Scientist: The target is a histidine kinase from Flavobacterium: MITMGLFGKKEKKIFKEFSKKSVEYLTDINKDTDELLEELQESYSENRFAIPEFMNLIESIKAKISFEESEKLEELSKKIVQIKKCAKKSVSAVAELSRNQRKTTREAIREFNEFVES

The starting minibinder is: NDDDSSSEASLFVYKLYMRVILPGKRRDVAAEIAKIQQGGGDSEESMKRQQALIAELKRLTAEFQAAMQ

Predicted complex (target, then binder):
Amino acid sequence: MITMGLFGKKEKKIFKEFSKKSVEYLTDINKDTDELLEELQESYSENRFAIPEFMNLIESIKAKISFEESEKLEELSKKIVQIKKCAKKSVSAVAELSRNQRKTTREAIREFNEFVES
Amino acid sequence: NDDDSSSEASLFVYKLYMRVILPGKRRDVAAEIAKIQQGGGDSEESMKRQQALIAELKRLTAEFQAAMQ
Repeated sequence: MITMGLFGKKEKKIFKEFSKKSVEYLTDINKDTDELLEELQESYSENRFAIPEFMNLIESIKAKISFEESEKLEELSKKIVQIKKCAKKSVSAVAELSRNQRKTTREAIREFNEFVES
Repeated sequence: NDDDSSSEASLFVYKLYMRVILPGKRRDVAAEIAKIQQGGGDSEESMKRQQALIAELKRLTAEFQAAMQ
């Protein structure tokens, strides 16, 4: 006859293995998120310096180009500014995610490890 | 009683979702943002998608915090 202890013991063993795998997974998730953040920060840093210099060049040549060329460059300048703003928002959002995720997964990992060792 | 046991099991399953699945979903959204940036992110469509993905990150994070803390 199967007792409640034997049923709970088998289920507990299954959840121990799941908890161990979950710690490994969350550790990988944190690493992946940090790598994504570094990639975004590097890309943003590379473009940050060049964009102001490009904008200054456009302004310096406006008197030497046609009106049609000037209007097209102004339109492109506005688009580049929007791209820069979106890129900064992306870096900020993923940085906030990385900070929040490390806090919450550290708590979860601690609880999973306590369950595994119980 | 059985209601207490069912509520405990439901809470445990929900905690697994919040602790395992939700972080994975957030990482996947962040990866989509990074892919857009690597592709230049220079179209109006790409910028709108990026903004939607950022909003999704915030929504998933708010979902977690509202349920846990």

Colleague: All structures and binding outcomes here are computer predictions, not measurements.

Scientist: The first candidate is L16M. In the binder's first helix, Leu16 rests against the target's Phe18. What happens?

Colleague: It ranks about the same, so the starting design remains the current lead. Met16 only grazes Phe18, and the more flexible hydrophobic chain brings no evident benefit here.

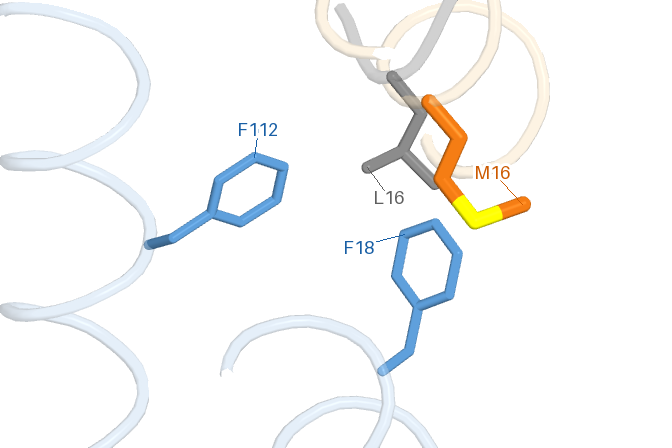
L16M beside target Phe18 and Phe112, with the old side chain gray, the new one orange and target residues blue. The close-ups each come from a single predicted structure, whose polar contacts are dashed; the text counts only contacts that most of the models share.

Scientist: What about D42N? Asp42, in the binder's loop, touches target Ile83.

Colleague: It is predicted to be tolerated, with no gain. Asn42 keeps that contact, suggesting the negative charge matters little.

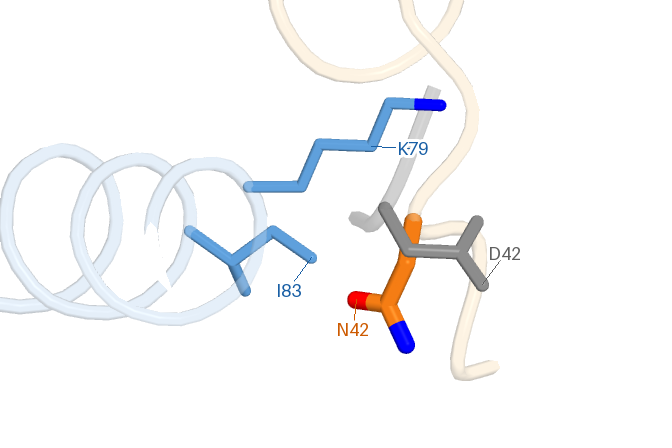
D42N near target Lys79 and Ile83.

Scientist: R27A replaces a first-helix arginine that lies against target Ile29, Asp32 and Leu36 and forms a salt bridge with Asp32. How does it fare?

Colleague: It is far less likely to bind, by the model. No reliable pose emerges, probably because alanine supplies neither the charge nor the long chain for packing.

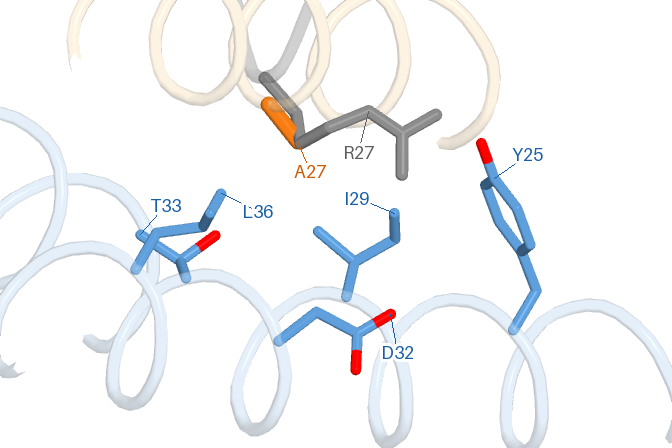
R27A with target Tyr25, Ile29, Asp32, Thr33 and Leu36.

Scientist: And R27E+I33V? That changes the same arginine along with binder Ile33, which touches target Ser90.

Colleague: It ranks far lower and cannot be placed with confidence. Glutamate may repel target Asp32, though the valine's share cannot be separated.

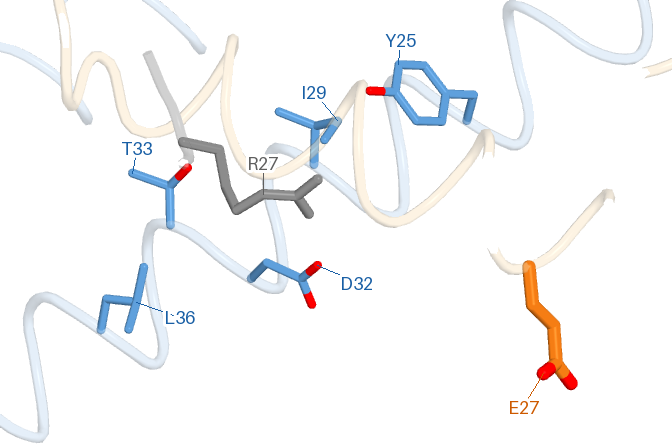
R27E laid onto the earlier design's pose, near target Ile29, Asp32 and Leu36.

Scientist: D42N+F64L pairs the loop substitution beside target Ile83 with one in the second helix, where Phe64 meets target Thr104. What results?

Colleague: It ranks higher and becomes the current lead. Leu64 still meets Thr104, binder Met68 joins it, and Asn42 only brushes Ile83. Binder Phe12 also shifts from target Phe15 to Phe115. Since D42N alone is neutral, the smaller Leu64 probably helps the helices settle, alone or together with Asn42.

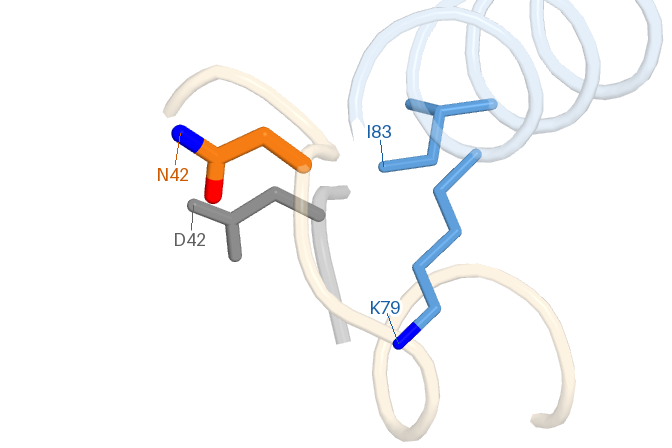
D42N, from D42N+F64L, near target Lys79 and Ile83.

Scientist: How about R27W+T61K? Binder Arg27 pairs with target Asp32, while Thr61, in the second helix, just reaches target Asn100.

Colleague: The pair is predicted to be severely damaging, leaving no dependable pose. Lys61 may contribute, but every candidate lacking Arg27 falls sharply, which suggests bulk cannot replace its salt bridge.

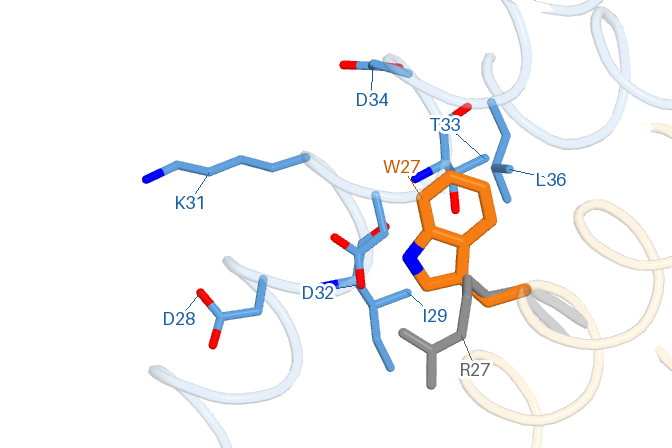
R27W laid onto the earlier design's pose, near target Ile29, Asp32 and Leu36.

Scientist: R26M alters the neighbouring arginine, which leans on target Leu97 and hydrogen-bonds to Asn100. Where does it rank?

Colleague: Lower than the current lead. Met26 keeps the Leu97 contact but loses the hydrogen bond, and binder Pro23 loses its packing against target Ile29 and Thr105. Both losses may count.

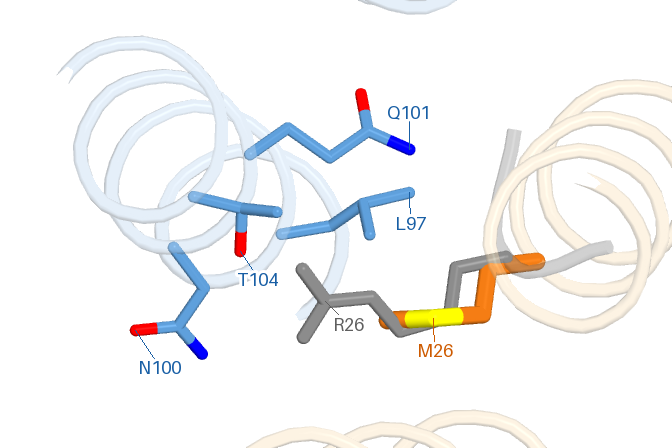
R26M with target Leu97, Asn100, Gln101 and Thr104.

Scientist: And R26M+M47E? The added substitution is in the second helix, where Met47 touches target Gln82, Ile83 and Cys86.

Colleague: This ranks about level with the current lead, which stays. Met26 still meets Leu97, and Glu47 only skims Gln82. New hydrogen bonds join binder Pro23's backbone to target Gln101, and binder Gln50 to target Cys86's backbone. M47E seems to offset R26M, perhaps through these indirect adjustments.

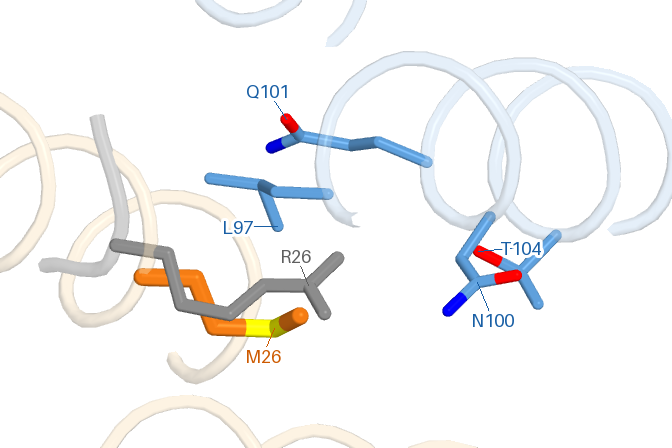
R26M, from R26M+M47E, near target Leu97 and Asn100.

Scientist: What does L16M do on the current lead, where Leu16 sits against target Phe112?

Colleague: Here it is predicted to be advantageous, and it is carried forward. Met16 reaches both target Phe15 and Phe112, while binder Phe12 regains Phe15 and binder Val13 moves to target Phe7. Flexible methionine plausibly suits this aromatic cluster, but its earlier neutral result shows that the benefit depends on the surrounding design.

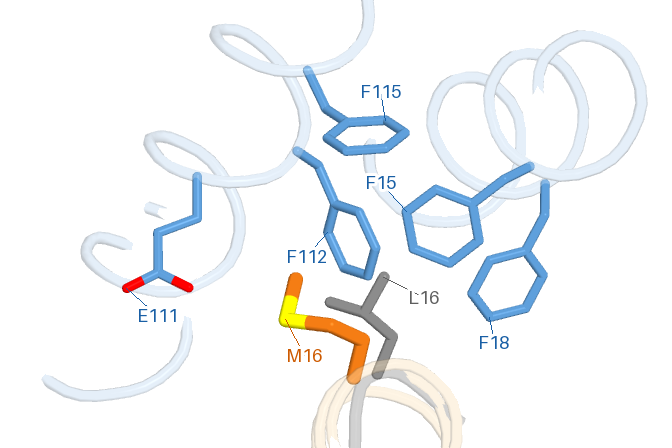
L16M among target Phe15, Phe18, Glu111, Phe112 and Phe115.

Scientist: Consider R26M+Q50M. Binder Arg26 bonds to target Asn100, and Gln50, in the second helix, touches target Cys86 and hydrogen-bonds to Ser90.

Colleague: By the model, that candidate is less likely to bind. The methionines preserve packing against target Leu97 and Cys86, but both hydrogen bonds disappear, a plausible cost. Q50M's own effect is unclear.

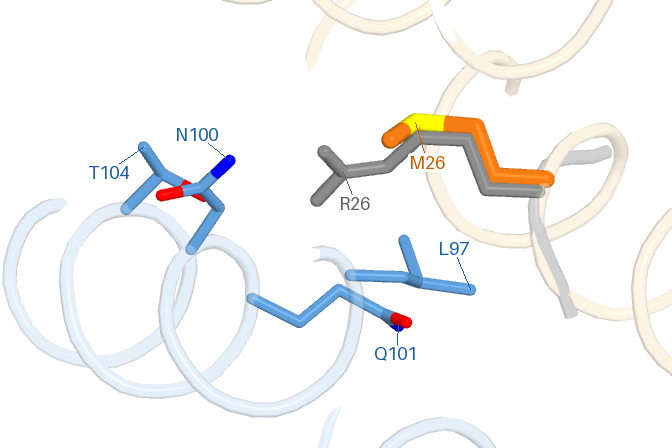
R26M, from R26M+Q50M, near target Leu97 and Asn100.

Scientist: What about T61N, given binder Thr61's faint contact with target Asn100?

Colleague: It ranks lower. Asn61 makes a similarly faint contact with target Leu97, so the contacts don't explain the drop.

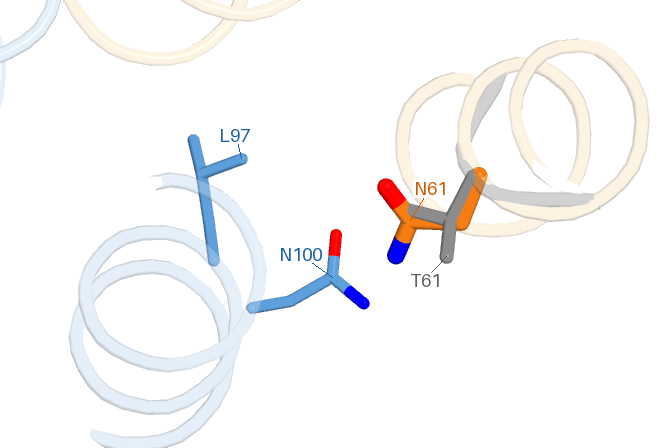
T61N near target Leu97 and Asn100.

Scientist: R19Y replaces a first-helix arginine that forms a salt bridge with target Glu111. What follows?

Colleague: The ranking hardly moves, and Arg19 stays. Tyr19 hydrogen-bonds to Glu111 and lies against target Thr104 and Ala108, while binder Lys15 takes over the salt bridge. These contacts may compensate for the lost arginine.

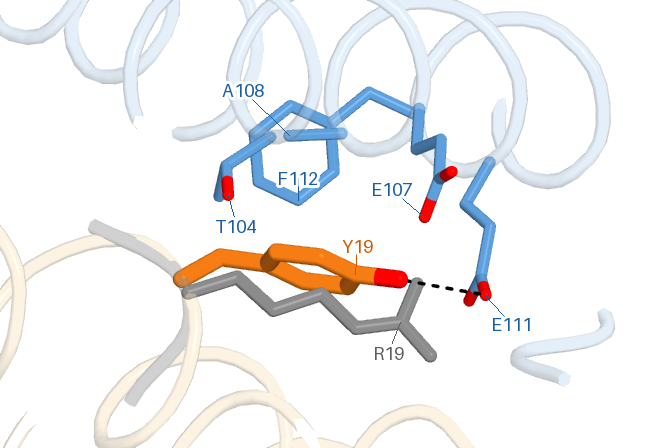
R19Y with target Thr104, Ala108 and Glu111.

Scientist: And V13I, where the first helix meets target Phe7?

Colleague: It is predicted to be tolerated but is not kept. Ile13 touches the same ring, so the extra carbon apparently adds little.

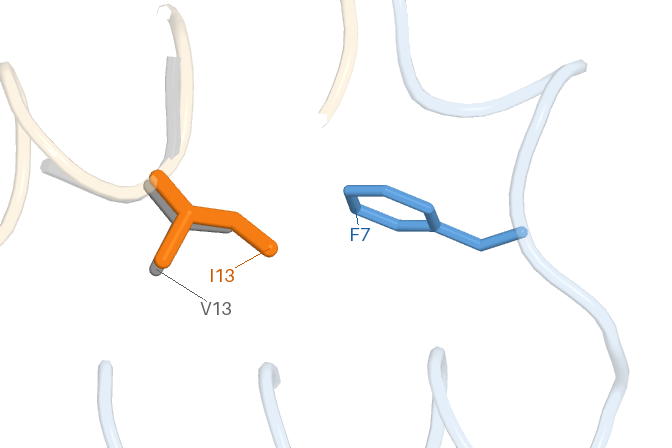
V13I beside target Phe7.

Scientist: E8M changes Glu8, which rests on target Leu6 early in the first helix. How does that compare?

Colleague: It is about as likely to bind, by the model, and the current lead stands. Met8 has no persistent target contact, suggesting this contact is dispensable.

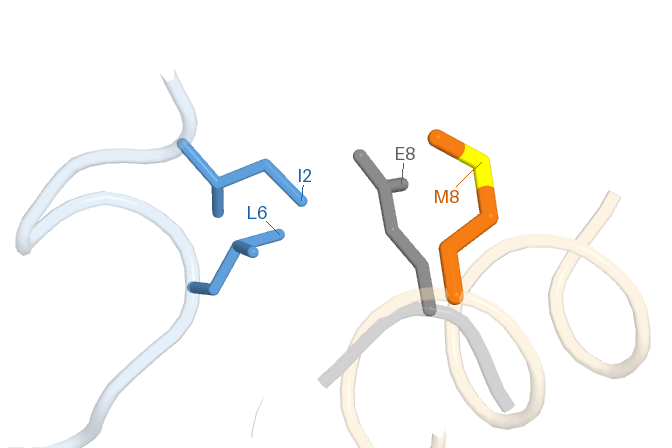
E8M near target Ile2 and Leu6.

Scientist: P23S sits midway along the first helix, where Pro23 presses against target Leu26 and Thr105. What happens?

Colleague: It ranks higher and becomes the current lead. Ser23 only lightly touches target Leu26, Ile29, Gln101 and Thr105. However, binder Arg26 gains a hydrogen bond to target Thr104, and binder Val13 and Met16 add contacts with target Phe15 and Glu111, respectively. Proline interrupts helical hydrogen bonding, so removing it may let the helix seat better.

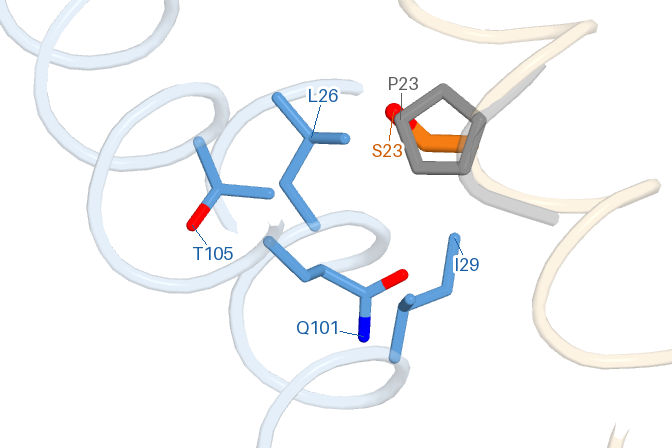
P23S with target Leu26, Ile29, Gln101 and Thr105.

Scientist: What about S5D? Ser5, near the binder's amino terminus, grazes target Leu6.

Colleague: The rank is essentially unchanged, so Ser5 remains. Asp5 makes fuller contact with Leu6, but a charged group probably gains little against leucine.

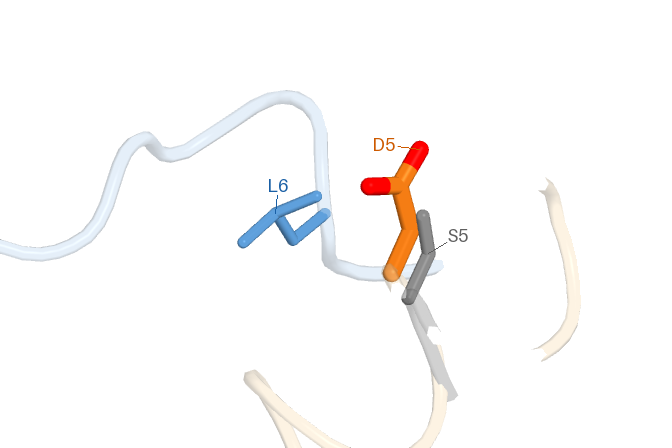
S5D beside target Leu6.

Scientist: And Q51N? Gln51, in the second helix, makes no lasting contact with the target.

Colleague: It is predicted to be neutral and is not carried forward. Asn51 hydrogen-bonds to target Lys89, perhaps merely replacing bonds to water.

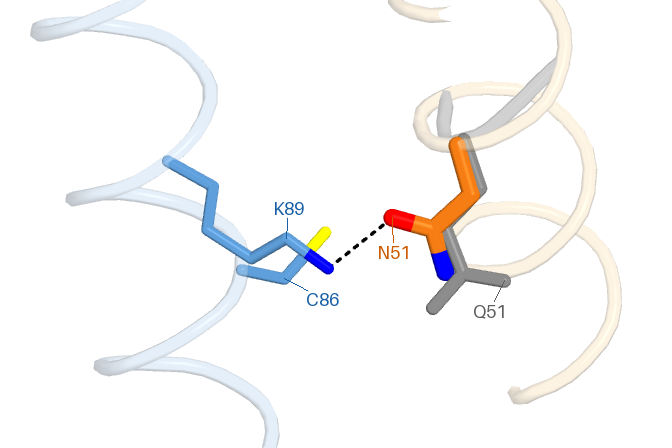
Q51N near target Cys86 and Lys89.

Scientist: Which design is best overall?

Colleague: The one carrying L16M+P23S+D42N+F64L, which ranks far higher than the start and has a confidently predicted interface: NDDDSSSEASLFVYKMYMRVILSGKRRDVAAEIAKIQQGGGNSEESMKRQQALIAELKRLTAELQAAMQ

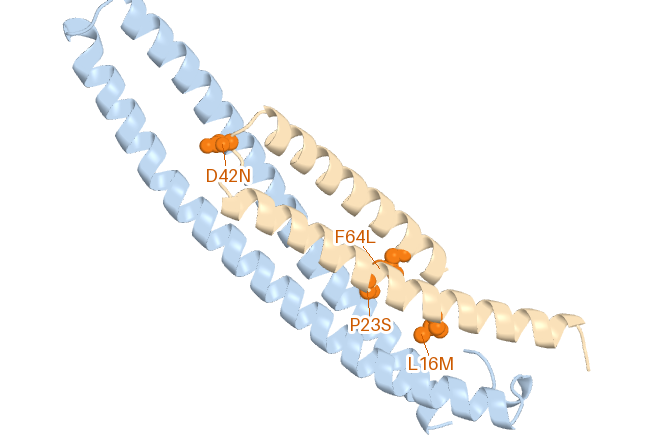
The final complex, with the target pale blue, the binder pale orange and side chains that differ from the start as orange spheres.

Scientist: What does this target want from a binder?

Colleague: The predictions most clearly favor arginine at binder position 27, pairing with target Asp32 and lying along Ile29. They also favor Arg26, which combines packing on target Leu97 with hydrogen bonds to Asn100 and Thr104, although its loss can be offset.

Hydrophobic binder residues Phe12, Val13 and Met16 cover the target's Phe7, Phe15 and Phe112. Position 19 accepts arginine or tyrosine as a partner for target Glu111. Serine is favored over proline at 23, and leucine at 64, at least alongside Asn42. Positions 5, 8 and 51 accept the substitutions tried without benefit.

The predictions argue against replacing Arg27, putting asparagine at 61, or trading the hydrogen-bonding side chains at 26 and 50 together for methionine.